# Mutating a nanobody against a Flavisolibacter DUF6916 protein

The target is a DUF6916 domain-containing protein from Flavisolibacter.

Target sequence: MEVALQLLTASDFQSQVSKDFSIHFPNEVATAQLVKVVEMPPYANVERKPFSILLQTTQKDHYYQQAIYTIEQPALGSMQIFLVPVECNEAGMQYEAVFS

Starting nanobody, numbered sequentially rather than by an antibody scheme: QVQLVESGGGVVQPGRSLRLSCAASGSTDNIGQMGWYRQAPGKQRELVASIFMRSGHENYADSVKGRFTISRDNSKNTMYLQMNSLKPEDTAVYYCYAQERPRDPIYPPENGNYWGQGTQVTVSS

Computed backbone of the complex, before any changes:
Amino acid sequence: MEVALQLLTASDFQSQVSKDFSIHFPNEVATAQLVKVVEMPPYANVERKPFSILLQTTQKDHYYQQAIYTIEQPALGSMQIFLVPVECNEAGMQYEAVFS
Amino acid sequence: QVQLVESGGGVVQPGRSLRLSCAASGSTDNIGQMGWYRQAPGKQRELVASIFMRSGHENYADSVKGRFTISRDNSKNTMYLQMNSLKPEDTAVYYCYAQERPRDPIYPPENGNYWGQGTQVTVSS
Repeated sequence: MEVALQLLTASDFQSQVSKDFSIHFPNEVATAQLVKVVEMPPYANVERKPFSILLQTTQKDHYYQQAIYTIEQPALGSMQIFLVPVECNEAGMQYEAVFS
Repeated sequence: QVQLVESGGGVVQPGRSLRLSCAASGSTDNIGQMGWYRQAPGKQRELVASIFMRSGHENYADSVKGRFTISRDNSKNTMYLQMNSLKPEDTAVYYCYAQERPRDPIYPPENGNYWGQGTQVTVSS
């Protein structure tokens, strides 16, 4: 069941910090932990306060370029979100999504 | 927009070296990652090497580790791939790649991923 992205708020994700999300990449389904949610100031005539989420995977040299991927989380349902690989740390590749 | 132009491809014998160059132009300020992909006939395009611009973290496909080195000249917006100890399995079209982070993910540009036209590398005896 797919969720309309315009209806999601930072609070929806805040309750899921430290919990696992499933990300459907072309060749694998990866587990990612929601590490943080960052709210940003509203600008112009936006319907929703902008925010970002940071998802931590264990991917190292095997990671995926930015694109829309399906993400699943039991409390939030299924979402199609544009993810951007933004950095790789000791645990693996981190992906960011911005909701504006 | 970002434009990427590759050069340096060619035909070489196994064990030899080539250096690929990728010149980036246009609006390059928001590039977060650059790299090289390759595509052999009948295969899917695969990552060869990449570099994250903020940290300098380099990634390499297992098949090229120890043989290929990605580098860049920050002053010239140019990225390089030094390919040593070339094997017939390295034969492919090599594409320069750049990732620009989109500003609005609900209305993502279909792009944000920029590709060069490709340069052929052929390794044959």

Every structure and binding effect here is computed, not measured.

## 1. Q99P

Q99P, in CDR3, is computed to be unfavorable, and the starting design remains the incumbent. The nanobody's Gln99 lies against target Gln66 and Pro85 and hydrogen-bonds to the Pro85 backbone. The mutant cannot be placed reliably on the target, so I can only infer a cause: proline has little reach and may bend the backbone where CDR3 begins.

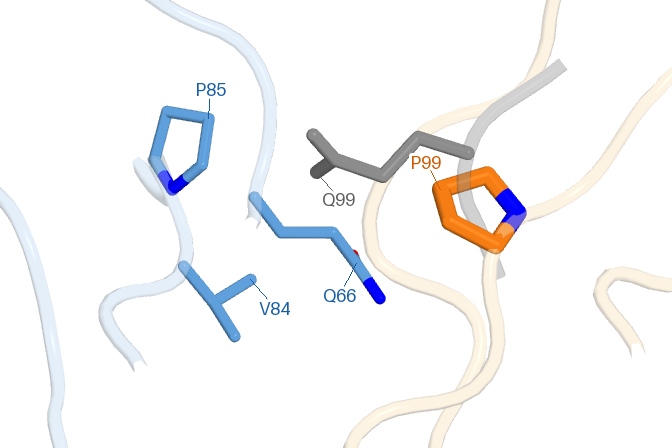
Q99P beside target Gln66, Val84 and Pro85, with the old side chain gray, the new one orange and target residues blue. Dashes in these pictures mark polar contacts in a single prediction; the description keeps to bonds found in a majority of the models.

## 2. S55G+G112S

With S55G+G112S the modelled interaction gets weaker, and the pair is dropped. In CDR2, Ser55 hydrogen-bonds to target Glu87, which glycine can do only through its backbone. In CDR3, Ser112 gains a bond to target Gln66. Nanobody Arg54 also finds a salt bridge to target Glu96, but Tyr97 and Gln99 lose their bonds to target Gln65 and Pro85. The trade seems a poor one, though neither mutation can be singled out.

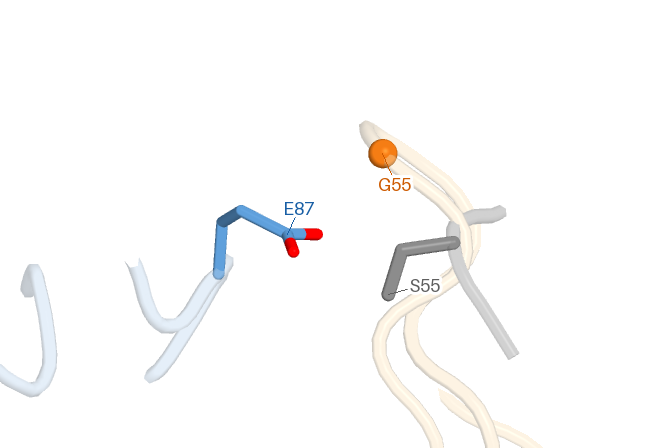
S55G next to target Glu87.

## 3. P108I

P108I leaves predicted binding essentially unchanged, so the incumbent stays. Neither proline nor isoleucine makes lasting contact with the target from this part of CDR3, and the added hydrophobic surface presumably has nothing to bury itself against.

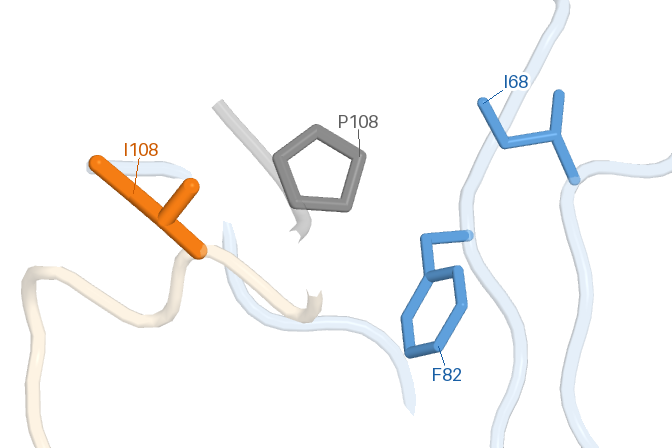
P108I with target Ile68 and Phe82.

## 4. R54G+Y97K

R54G+Y97K is computed to be strongly unfavorable and is discarded. Arg54 in CDR2 only grazes target Glu87, whereas Tyr97 in CDR3 both rests on and hydrogen-bonds to target Gln65. No dependable complex emerges for the mutant. I suspect the exchange of an interface ring for a charged lysine, although a glycine could also loosen CDR2.

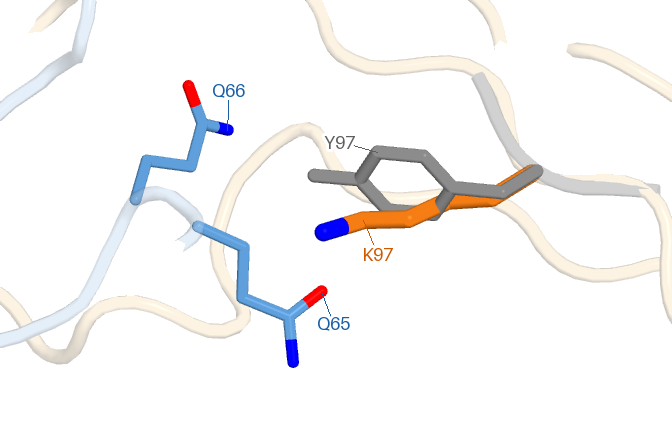
Y97K near target Gln65 and Gln66, with the mutant laid onto the earlier design's pose.

## 5. D104P+P105Y

The modelled interaction gets stronger with D104P+P105Y, which becomes the incumbent. Previously this stretch of CDR3 does little: Asp104 has no stable partner, and Pro105 merely brushes the target's C-terminus. Now Pro104 sits against target Met40. Tyr105 packs against target Tyr43 and Pro50, hydrogen-bonds to the backbone of target Pro41, and bonds through its own backbone to target Ser100.

Covering this largely nonpolar loop patch apparently outweighs the contacts that nanobody Gln99 and Asn113 lose with target Pro85 and Gln66. The two mutations arrive together, so the credit belongs to the pair.

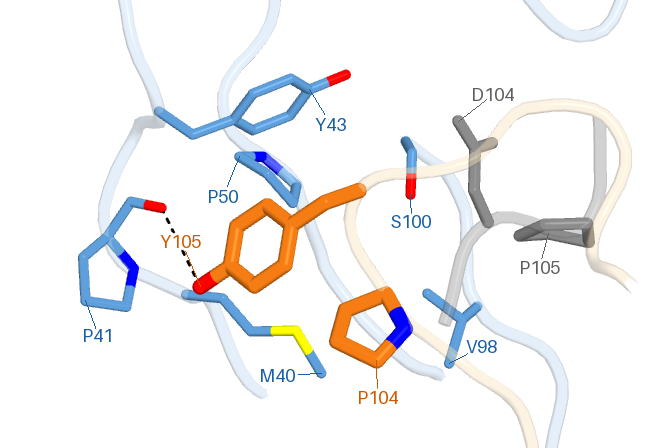
D104P+P105Y among target Met40, Pro41, Tyr43, Pro50, Val98 and Ser100, with the old binder laid onto the new pose.

## 6. R101Q

R101Q is computed to be neutral and is not kept. In the incumbent, Arg101 of CDR3 leans on target Val86, which the shorter glutamine hardly reaches. Neighboring Pro102 picks up that valine while releasing target Val98, and nanobody Gln99 regains its bond to the target's Pro85 backbone. These small adjustments plausibly cancel.

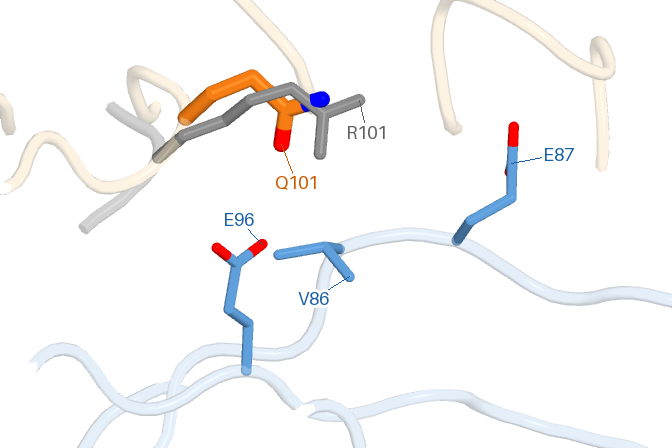
R101Q beside target Val86, Glu87 and Glu96.

## 7. N59M

N59M, in CDR2, is computed to be favorable and is carried forward. Asn59 packs only against target Tyr63. Methionine keeps that contact and extends to Lys60 and Asp61 in the same target loop, and to Cys88 and Met93 on the target's strands. A long, flexible, nonpolar side chain seems well suited to filling the space between them. Nanobody Tyr97 also gains a hydrogen bond to target Tyr63.

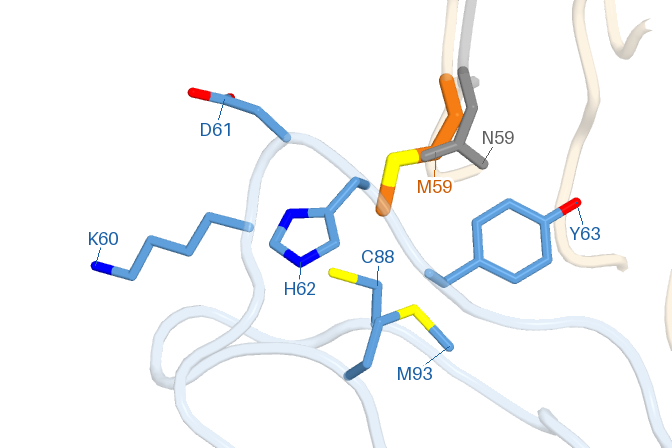
N59M amid target Lys60, Asp61, His62, Tyr63, Cys88 and Met93.

## 8. P102R

P102R makes the modelled interaction much weaker, so proline stays. This CDR3 ring nestles against target Val84, Val86, Glu96 and Val98, a strand surface rich in valine. Arginine only skims target Gln66, Phe82 and Val84, and the nanobody shifts. Its Gln33 and Ser50 lose contacts with target Tyr63, and its Asp62 approaches the like-charged target Asp61. The site probably cannot accommodate a long, charged side chain.

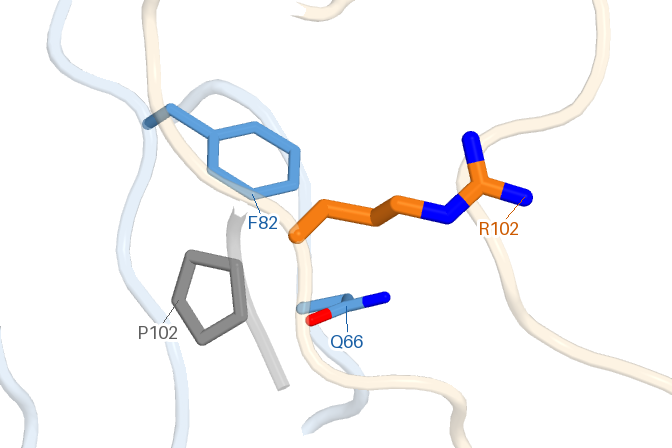
P102R near target Gln66 and Phe82, with the old binder laid onto the new pose.

## 9. S55F+Y97I

The pair S55F+Y97I is computed to be highly unfavorable, and the incumbent holds. Phe55 can lie against target Glu87 but lacks the hydroxyl that bonded to it. Ile97 gives up the tyrosine's hydrogen bonds to target Tyr63 and Gln65, and nanobody Gln33 loses its bond to Gln65 too. Both mutations take a partner away from polar target groups, so either could account for the loss.

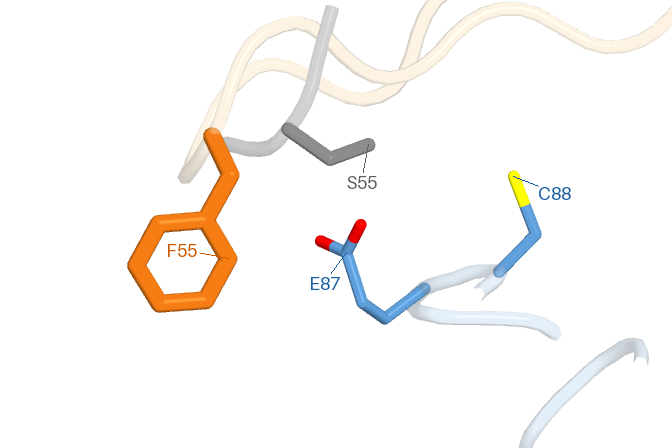
S55F beside target Glu87 and Cys88.

## 10. F52T+P102L

With F52T+P102L, the modelled interaction gets far weaker, and neither mutation is retained. Phe52 in CDR2 spans target Tyr63, Pro85, Val86, Glu87 and Met93, a surface threonine is probably too small to cover. Leucine, meanwhile, may fit the target's valines less well than the compact Pro102. The mutant has no trustworthy binding pose, so both ideas rest on the old contacts.

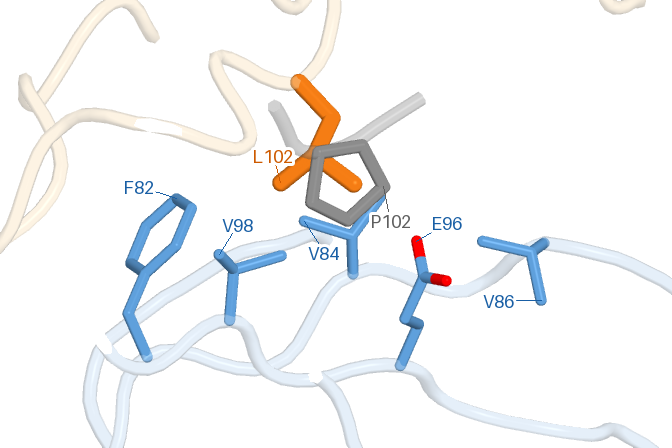
P102L with target Phe82, Val84, Val86, Glu96 and Val98.

## 11. R103N+N111G

Predicted binding hardly moves with R103N+N111G, both in CDR3, and the incumbent stands. Arg103 has only a glancing contact with target Val98 to lose. Gly111 forfeits the asparagine's hydrogen bonds to target Gln66 and its packing against target Phe82. However, the backbone of nanobody Glu100 takes over at Gln66, and Gln99 re-engages target Pro85, which may compensate.

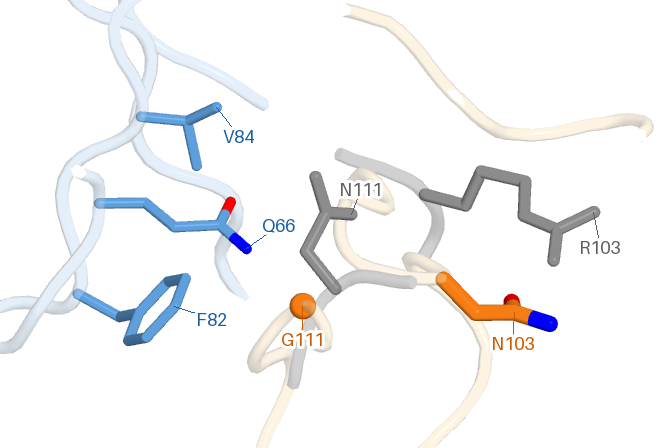
R103N+N111G with target Gln66, Phe82 and Val84.

## 12. S55P+R103L

S55P+R103L is computed to be very unfavorable and is set aside. Pro55 touches target Glu87 but has neither a hydroxyl nor a backbone NH to offer it, while Leu103 finds no steady partner. Nanobody Pro102 also slips off target Glu96 and Val98. Since Arg103 is replaced without evident cost in the previous mutant, the proline in CDR2 is the likelier cause, though it is not tested alone.

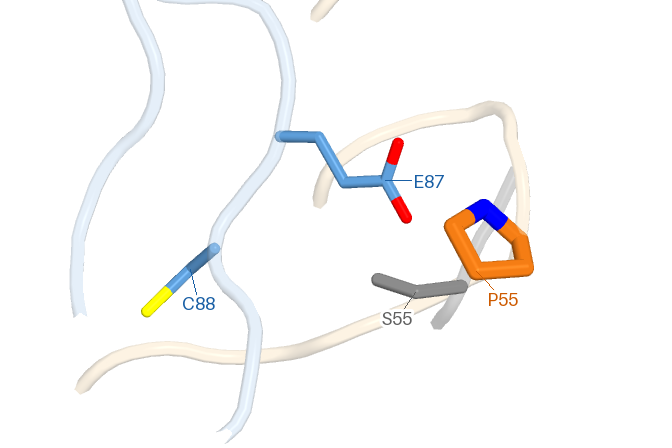
S55P next to target Glu87 and Cys88.

## 13. M59L

The modelled interaction gets weaker with M59L, so methionine remains. Leucine keeps only target Tyr63 and lets go of Lys60, Asp61, Cys88 and Met93, returning to the footprint of the original asparagine. Hydrophobicity alone therefore seems insufficient at this CDR2 position, and the reach of an unbranched chain probably matters.

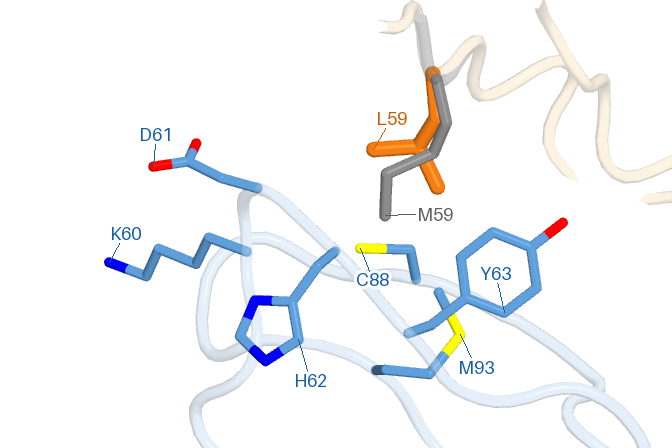
M59L amid target Lys60, Asp61, His62, Tyr63, Cys88 and Met93.

## 14. F52T+E110K

F52T+E110K is computed to be sharply unfavorable and goes no further. Again the mutant cannot be positioned with confidence. Glu110 in CDR3 scarcely meets target Phe82, whereas nanobody Phe52 sits between target Tyr63 and the Pro85 to Glu87 strand. Both mutants containing F52T fare badly, which points to the missing ring, although the charge reversal may contribute.

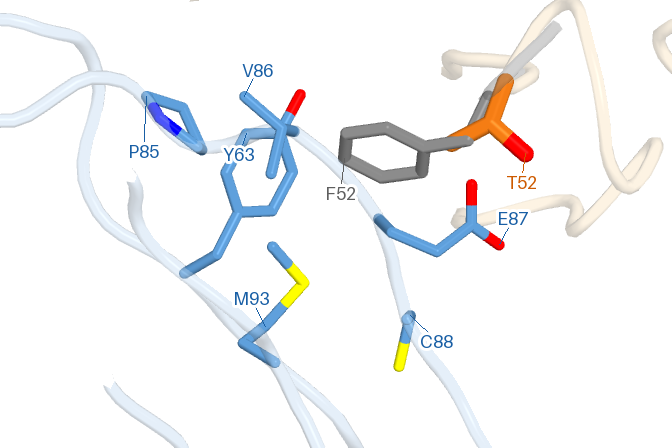
F52T against target Tyr63, Pro85 to Cys88 and Met93, with the mutant laid onto the earlier design's pose.

## 15. E100P+P109S

E100P+P109S makes no appreciable difference to the modelled interaction and is not adopted. In CDR3, position 100 stays at the fringe of target Val84, while Ser109 loses the proline's contact with target Phe82. Nanobody Tyr105 gains packing against target Ser100, and Gln33 and Met59 shed some contacts. As in mutant 11, contact with Phe82 looks dispensable.

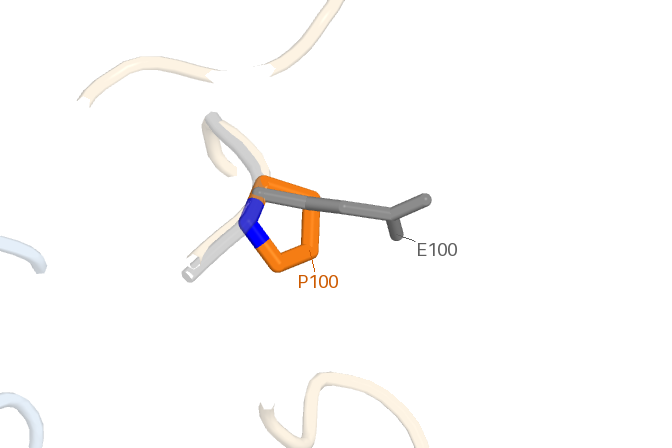
E100P, with no target residue close enough to be drawn.

## 16. G32A+R54K

G32A+R54K is computed to be favorable, giving a new incumbent. In CDR1, Gly32 barely reaches target Val86, and alanine's methyl group closes the gap. Lys54, like the arginine before it, only grazes target Glu87.

The rest of CDR2 engages more fully: Phe52 reaches target Cys88, and Ser55 and His57 hydrogen-bond to the backbones of target Cys88 and Lys60, respectively. The methyl is the most direct explanation, but lysine may help the loop settle, and the two effects cannot be separated.

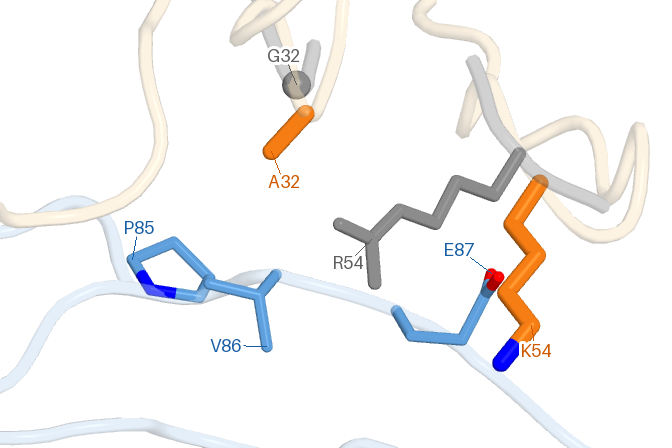
G32A+R54K along target Pro85, Val86 and Glu87.

## 17. Q99L

With Q99L, predicted binding stays level, and glutamine is retained. Leucine covers the same target residues, Gln66, Val84 and Pro85. Its side chain cannot bond to the Pro85 backbone, but nanobody Gln33 takes on that role, leaving target Gln65 to do so. Together with Q99P, this suggests that position 99 needs moderate bulk and an ordinary backbone more than a hydrogen bond of its own.

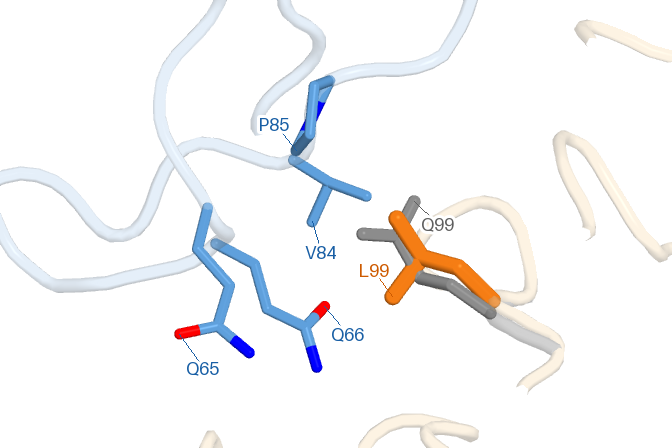
Q99L beside target Gln65, Gln66, Val84 and Pro85.

## 18. H57W+R103S

H57W+R103S is computed to be about neutral, so the incumbent is unchanged. In CDR2, tryptophan keeps the histidine's contact with target Cys88 and spreads onto Asn89 and Glu90, but loses the bond to the target's Lys60 backbone. Nanobody Phe52 and Met59 also release target Cys88 and His62, so the larger ring seems merely to exchange contacts. Position 103 remains marginal to target Val98.

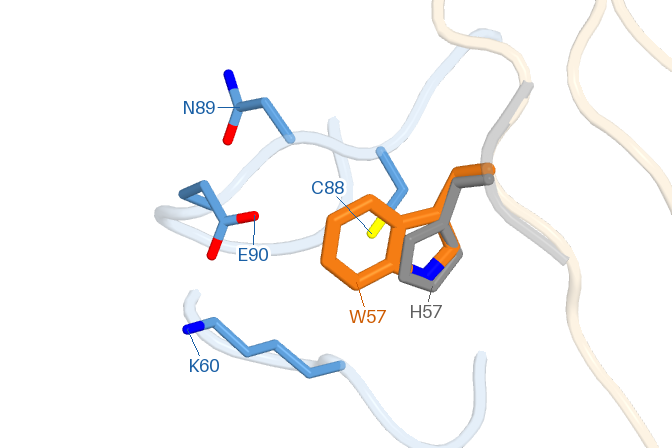
H57W with target Lys60, Cys88, Asn89 and Glu90.

## 19. H57W+E100L

The modelled interaction is much the same with H57W+E100L, which is likewise not kept. Trp57 repeats its trade of the target's Lys60 backbone for Asn89 and Glu90. Leu100 in CDR3, like the glutamate, only brushes target Gln66 and Val84. A similar result with a different companion mutation supports reading H57W as an even exchange.

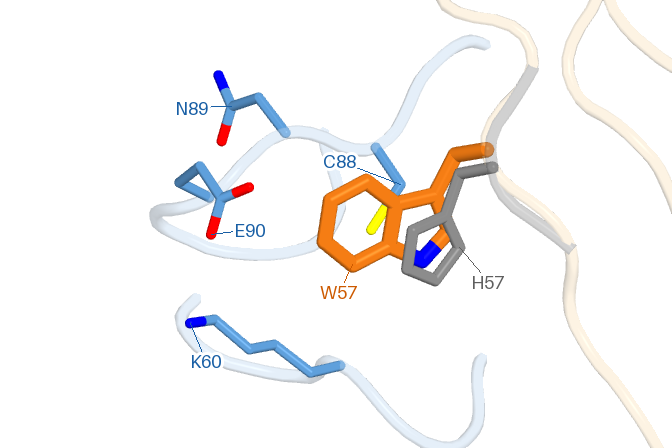
H57W in this mutant, beside target Lys60, Cys88, Asn89 and Glu90.

## What the target wants from a binder

The best design is mutant 16, which carries G32A+R54K+N59M+D104P+P105Y. Its modelled interaction is far stronger than the starting nanobody's, and its interface is predicted with confidence.

Final sequence: QVQLVESGGGVVQPGRSLRLSCAASGSTDNIAQMGWYRQAPGKQRELVASIFMKSGHEMYADSVKGRFTISRDNSKNTMYLQMNSLKPEDTAVYYCYAQERPRPYIYPPENGNYWGQGTQVTVSS

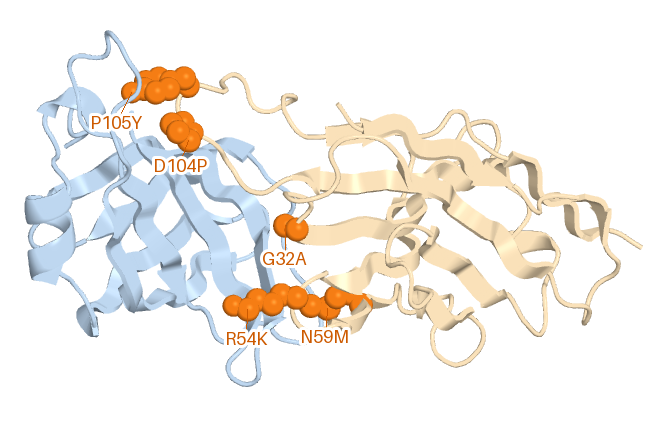
The final complex, with the target pale blue, the nanobody pale orange and side chains that differ from the start as orange spheres.

The predictions favor closely fitted nonpolar side chains over the target's strands. The nanobody's aromatic Phe52 and long, unbranched Met59 bridge from those strands to the target's Tyr63 loop, while compact Pro102 and small Ala32 cover the valines. Pro104 and Tyr105, favorable as a pair, extend the footprint to target Met40, Tyr43 and Pro50.

Around this core, the models favor keeping neutral hydrogen-bonding groups: Ser55 for target Glu87, Gln33 and Ser50 for target Tyr63, and Gln33, Tyr37 and Tyr97 for target Gln65. Of these, only Ser55 and Tyr97 are probed, always alongside another mutation. Nanobody position 99 accepts glutamine or leucine and position 57 histidine or tryptophan, while the peripheral positions 100, 103 and 108 yield no predicted gain.

The predictions argue against arginine at nanobody position 102, proline at 99 and a shorter side chain at 59. On the less direct evidence of paired mutations, they also disfavor shrinking Phe52 or replacing the hydroxyl-bearing Ser55 and Tyr97.